# Side-chain changes in a minibinder against a PX domain-containing protein

The target was a PX domain-containing protein from Clupeocephala.

Target sequence: MQEFTGVWVRDPRIQKEDFWHAYMDYEICIHTNSLAFTKKSSCVRRRYSEFVWLRKKLQENAMLITHLPRLPPKNPFFSLNNAREIGARMEGLRKFLEEVVHSPVLLSDSCLHLFLQSQLSVKKIEACAEGRSRYTVSEAIHSFASGNKRFESQSEESMEEEDDMHCESE

Starting binder sequence: MSEKERLLAKVVRALEESEGNMSIPEFKKLLEEVGKETDDEKVAEAVAEEGKKIYLALLRETMRRAAQ

Here is the predicted structure of the unmutated complex.
């Protein structure tokens, strides 16, 4: 009937067994009939610091936009009985993405599509979106049809500076 | 009961008494204080490592509940 895009943020998990390098990430799922998206259905895992990066990139790329949606607050102190606060963060992240995917200006951004539907690290997203990678945006979303999984694994280590589990910055 | 087991029991008791209100910075301070109760660096390290595993297990349970 009409175009639709559904966005889900679910399944929070702690990654890495080492306490000081552990971080929380979330499953981001898209279901859509929109031709703006490379895949009609996808799920990728993203952490809060990657959402912060995404919002920054969207703001930089859409310089005339003055009303970019907010992220839920950076909560520096998760505690053991904070299921409610974790749920509120996930709902805030879902609302952020919901607004972004329904904004025609923001929906043209290659970084957004790579964030939502590719397994790329944020460094690799930047390279791909800026034409500095050997693969296109579409190739990256189709799970590296060019066979670059080895390089993706090697680059995952570079994202650890802004870990939500380390509450020392705030 | 070994020194390691005694000190770890203190960590577990503090976590239980906090009733889930112990943040990561507070837990770090707890591990530091408990580690000062021994001169044996291996015991202090073992208590800290096992304590961190316990804390992460409890945090994972919290996230399982948040997903419901």
């Amino acid at each position: 009937m009409q175009e639709f895009t559904g966005v889900w943020v679910r399944d929070p998990r702690i990654q890495k067994e080492d306490f000081w390098h552990a971080y929380m990430d979330y499953e981001i799922c898209i279901h859509t009939n929109s031709l703006a998206f490379t895949k009609k259905s996808s799920c990728v895992r993203r952490r809060y610091s990657e959402f912060v990066w995404l919002r920054k990139k969207l703001q930089e790329n859409a310089m005339l936009i003055t009303h970019l949606p907010r992220l839920p607050p950076k909560n520096p102190f998760f505690s053991l009985n904070n299921a409610r606060e974790i749920g509120a963060r996930m709902e805030g992240l879902r609302k952020f993405l919901e607004e972004v995917v329904h904004s025609p200006v923001l929906l043209s951004d290659s970084c957004l599509h790579l964030f939502l539907q590719s397994q790329l690290s944020v460094k690799k997203i930047e390279a791909c979106a800026e034409g500095r990678s050997r693969y296109t945006v579409s190739e990256a979303i189709h799970s590296f049809a060019s066979g670059n999984k080895r390089f993706e694994s090697q680059s995952e280590e570079s994202m650890e500076e802004e870990d939500d589990m380390h509450c020392e910055s705030e | 009961m070994s020194e390691k087991e005694r000190l770890l029991a203190k960590v577990v008791r503090a976590l239980e008494e906090s009733e889930g209100n112990m943040s990561i910075p507070e837990f770090k301070k707890l591990l530091e204080e408990v580690g000062k109760e021994t001169d044996d660096e291996k015991v202090a390290e073992a208590v800290a490592e096992e304590g961190k595993k316990i804390y992460l297990a409890l945090l994972r349970e919290t996230m399982r509940r948040a997903a419901q």

All structures, and all judgments of whether a mutation strengthened, weakened or preserved binding, were computed rather than measured.

(1) Mutating M to Y at position 63, in helix 3, was predicted to make the binder less sticky, and the starting design remained the running best. Binder M63 had rested against target P12, I14, M24 and I86, whereas the candidate could not be placed reliably. A rigid aromatic ring may have fitted this largely nonpolar patch less well than flexible methionine.

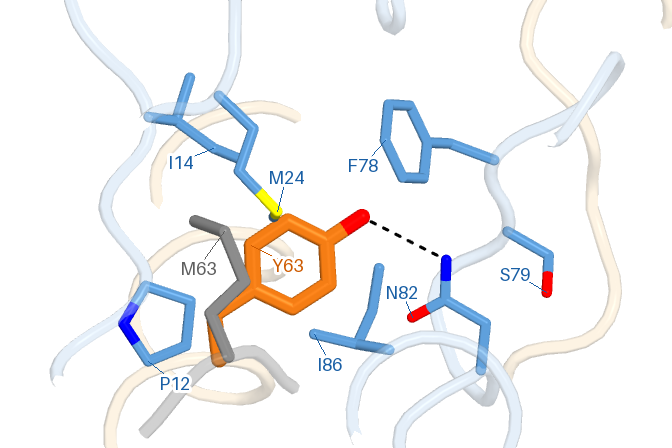
M to Y at position 63 near target P12, I14, M24 and I86, with the old side chain gray, the new one orange and target residues blue. In every panel, a dashed line is a polar contact in that particular model; the text goes by what most predictions agree on, which may be fewer bonds.

(2) The candidate with L to V at position 59 and T to A at position 62 showed better predicted binding and became the running best. In helix 3, V59 kept target I14 and exchanged M165 for L80 and N81. A62 lost threonine's hydrogen bond to the target L80 backbone but lay against N81, N82 and A83. The binder's G20 and N21 gained hydrogen bonds to target N82. Smaller side chains may have let this target loop settle differently, though neither mutation was tested alone.

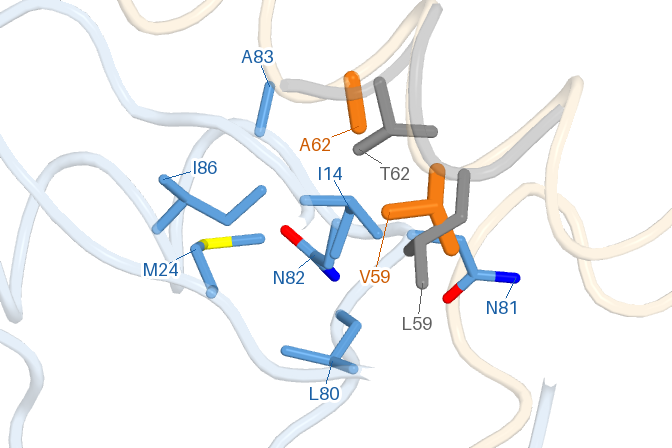
L to V at position 59 and T to A at position 62, with target I14, L80, N81, N82 and A83.

(3) With M to L at position 22, predicted binding was about level with the running best, which was retained. This binder loop residue had only grazed target S79 and N81. Leucine formed a backbone hydrogen bond to S79, while binder P25 lost target C167. The side chain itself seemed to matter little.

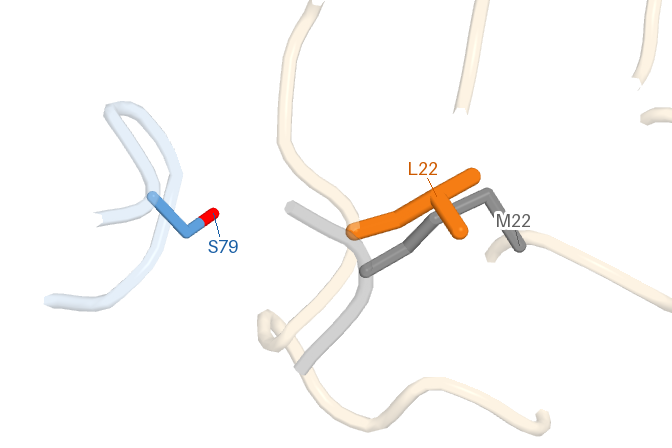
M to L at position 22, beside target S79.

(4) Together, I to T at position 24 and M to R at position 63 were strongly unfavorable for predicted binding and were discarded. Binder I24, in helix 2, had touched target F19, W20, L80 and M165, and M63 had touched P12, R13, I14 and M24. No dependable pose emerged. Both mutations put polar groups against largely nonpolar surfaces, so either could have been responsible.

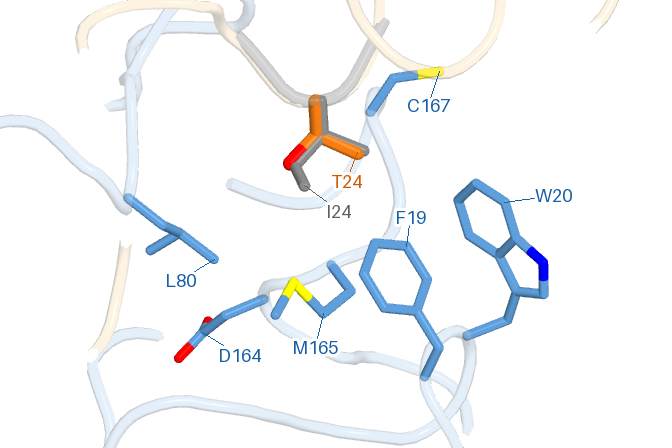
I to T at position 24, laid onto the earlier design's pose, with target F19, W20, L80 and M165.

(5) Changing Y to L at position 55 and A to L at position 62 made the binder far less sticky in the prediction, and neither was kept. Binder Y55 had contacted target F19 and N81, and A62 had lain against N81, N82 and A83. The candidate's placement was uncertain, leaving loss of the ring and crowding at position 62 as possible causes.

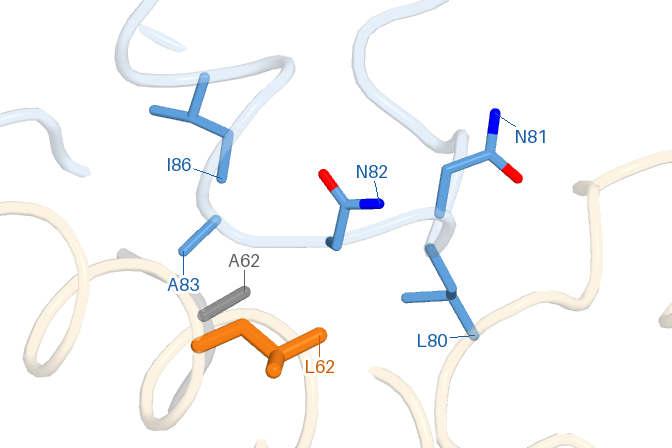
A to L at position 62, with target N81, N82 and A83.

(6) The candidate with E in place of L at position 56 showed poorer computed binding and was set aside. Glutamate, in helix 3, kept leucine's contact with target F19 and added a salt bridge to K16, while binder P25 lost target C167. The ion pair perhaps failed to repay the cost of placing a charge beside an aromatic ring.

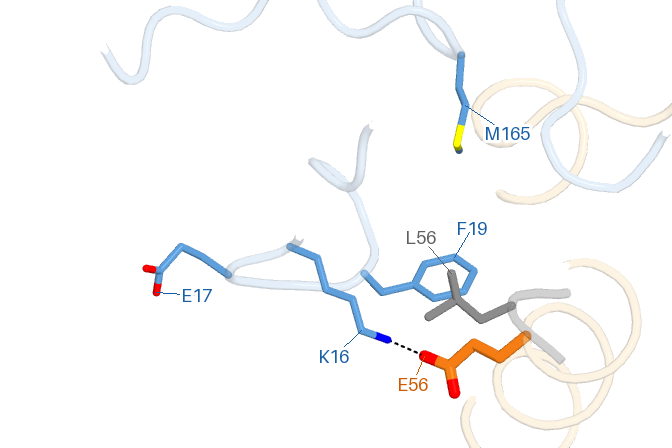
L to E at position 56, with target K16 and F19.

(7) F to S at position 27 was predicted to bind more loosely than the running best and was dropped. The helix 2 phenylalanine had packed against target F19, which serine scarcely reached, and binder S23 lost target F77. A small polar residue probably left F19 poorly covered.

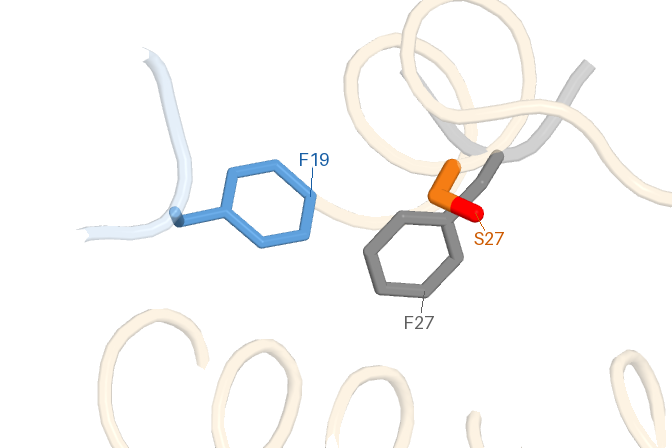
F to S at position 27, beside target F19.

(8) The combination of F to L at position 27, K to R at position 28 and L to Q at position 58 was strongly favorable for predicted binding and became the running best. L27 reached target W20 as well as F19, and R28 stayed on W20. Q58 hydrogen-bonded to target N81, which leucine had only brushed. Binder M22 also gained a backbone hydrogen bond to N81, and E26 met target F77. Better aromatic coverage and amide pairing were both plausible contributors, but credit could not be divided.

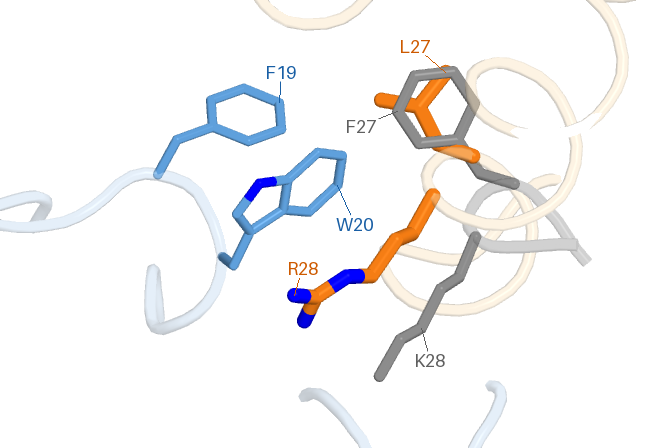
F to L at position 27 and K to R at position 28, with target F19 and W20.

(9) E to R at position 26, A to S at position 62 and M to R at position 63 left the modelled binder much less sticky and were not adopted. R26 lost target F77, while S62 hydrogen-bonded to the target backbone at N81 and N82. R63 formed a salt bridge with target D11 and a hydrogen bond to the P12 backbone, but abandoned I14 and M24 and approached the positively charged R13. The new polar bonds apparently did not offset lost packing and possible repulsion.

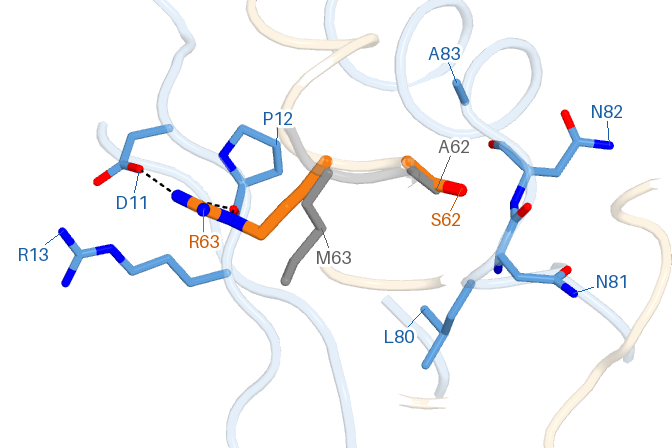
A to S at position 62 and M to R at position 63, with target D11, P12, R13, N81 and N82.

(10) The candidate with L to F at position 27, Q to L at position 58 and M to I at position 63 showed weaker predicted binding and was rejected. F27 still touched target F19 and W20, but binder L58 and M22 lacked the hydrogen bonds to target N81, and I63 missed target I14. Either deficit could have contributed.

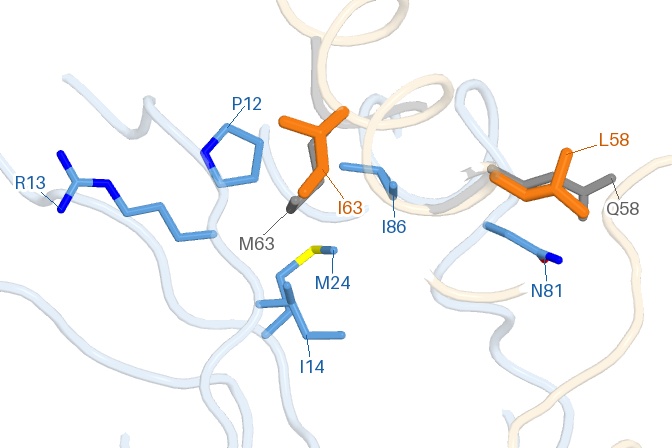
Q to L at position 58 and M to I at position 63, with target P12, I14, M24 and N81.

(11) With S to V at position 23 and V to I at position 59, binding was expected to be far looser than for the running best, which stood. V23, in the binder loop, added target S79 to its F77 contact, and I59 added target I14. However, binder M22 lost its hydrogen bond to target N81, I24 lost L80, and E26 lost F77. The added bulk may have shifted the binder, although the mixed contact changes did not explain so large a decline.

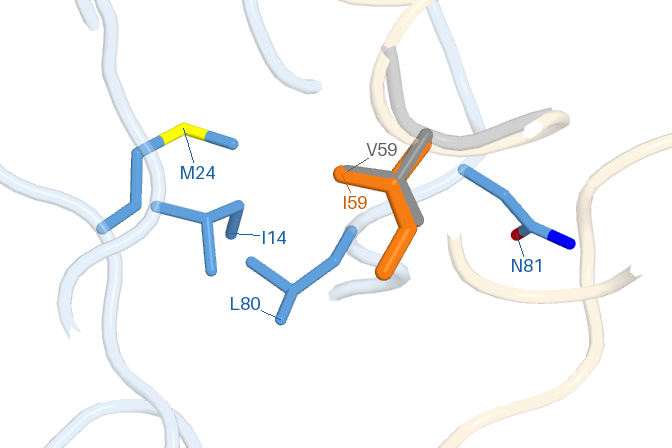
V to I at position 59, with target I14, L80 and N81.

(12) L to F at position 56 with M to L at position 63 was computed to be unfavorable for binding and went no further. F56 kept target F19 and traded K16 for A22, while binder I24 lost F19. Like isoleucine before it, L63 missed target I14, suggesting that methionine's unbranched reach was useful, though these mutations were not separated.

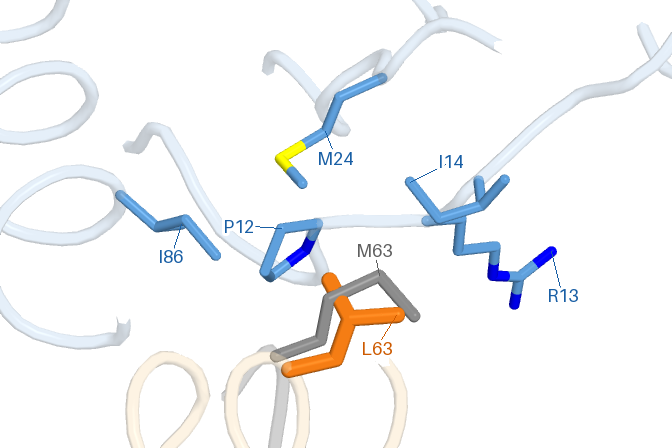
M to L at position 63, with target P12, R13, I14 and M24.

(13) Mutating L to F at position 31 and M to D at position 63 was predicted to make the binder far less sticky, and both were discarded. Binder L31, in helix 2, had touched target W20. No reliable complex was obtained. Short, charged aspartate was probably a poor substitute against target P12, I14 and M24, and phenylalanine might also have crowded W20.

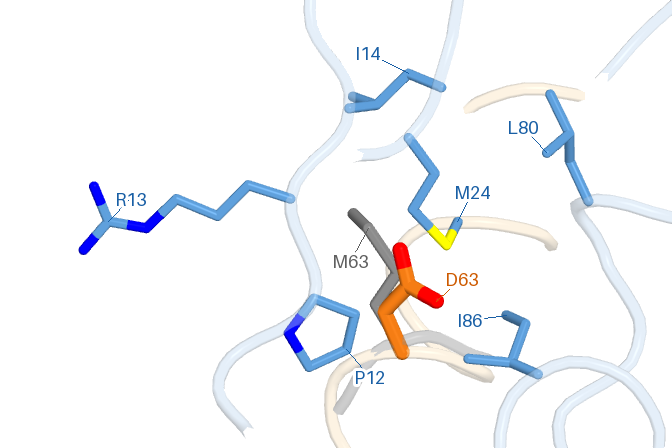
M to D at position 63, laid onto the earlier design's pose, with target P12, R13, I14 and M24.

(14) The candidate with Y to T at position 55 showed much poorer predicted binding and was not retained. Threonine touched target F19 instead of N81. Binder M22 lost its hydrogen bond to N81, E26 lost target F77, and L56 lost F19. These scattered losses suggested that the large tyrosine helped hold the interface in register.

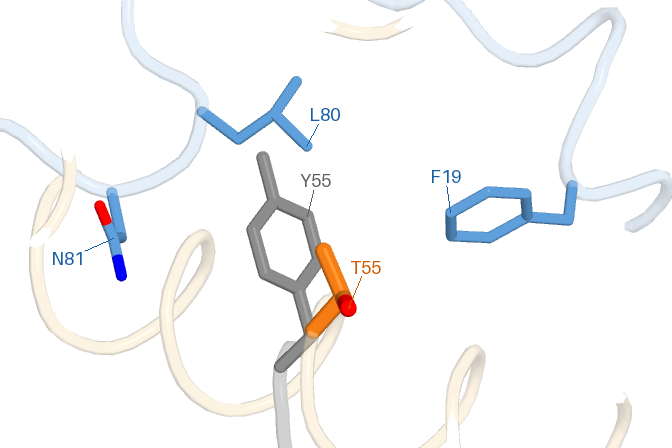
Y to T at position 55, with target F19, L80 and N81.

(15) I to L at position 24 was predicted to bind more tightly than the running best and replaced it. Leucine preserved the contacts with target F19, W20 and L80 and added A22. Moving the branch point farther from the backbone probably improved the fit without sacrificing nonpolar character.

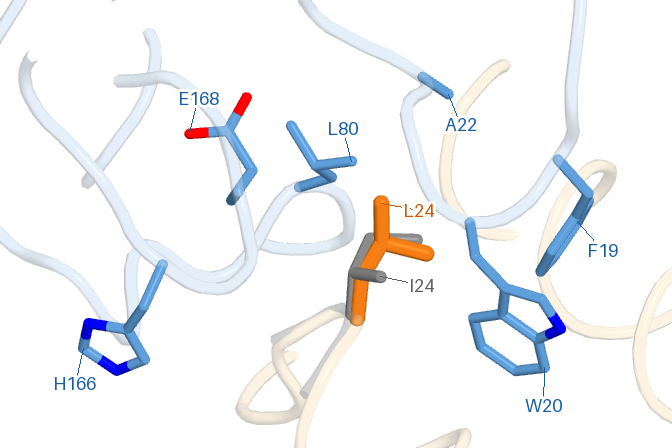
I to L at position 24, with target F19, W20, A22 and L80.

(16) S to Y at position 23, L to F at position 24 and A to Y at position 62 were strongly unfavorable for computed binding and were rejected. Y23 added target S79, F24 exchanged target A22 and L80 for F78, and Y62 exchanged target N81 and N82 for L80. The binder's backbone hydrogen bonds from G20 to N82 and from M22 to N81 disappeared. The rings may jointly have displaced the target loop.

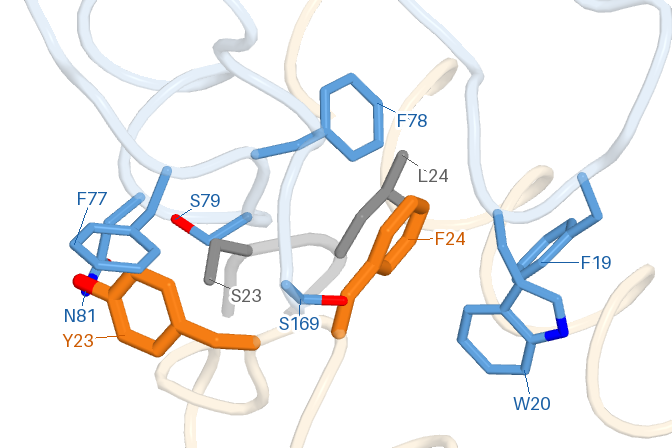
S to Y at position 23 and L to F at position 24, with target F19, W20, F77, F78 and S79.

The best design overall was candidate 15, carrying L24, L27, R28, Q58, V59 and A62. It had a confidently modelled interface and was predicted to bind far better than the starting design.

Final binder sequence: MSEKERLLAKVVRALEESEGNMSLPELRKLLEEVGKETDDEKVAEAVAEEGKKIYLAQVREAMRRAAQ

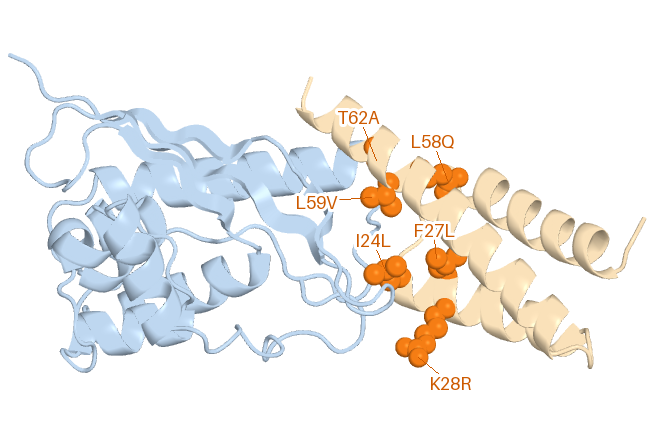
The whole final complex, with the target pale blue, the binder pale orange and side chains that differ from the start as orange spheres.

The predictions favored nonpolar cover for target F19 and W20, supplied by leucines at binder positions 24, 27, 31 and 56 and flanked by R28 and K52. Along the target loop from S79 to N82, they favored hydrogen bonds from binder residues 20 to 22 and Q58, a large tyrosine at 55, and small residues at 59 and 62. Binder S23, P25 and E26 covered target F77. Against target P12, I14 and M24, every candidate that replaced binder M63 fared worse, although only tyrosine was tested alone. The predictions argued against added bulk at binder positions 23, 59 and 62, against small polar residues at 27 and 55, and against trading nonpolar side chains for salt bridges.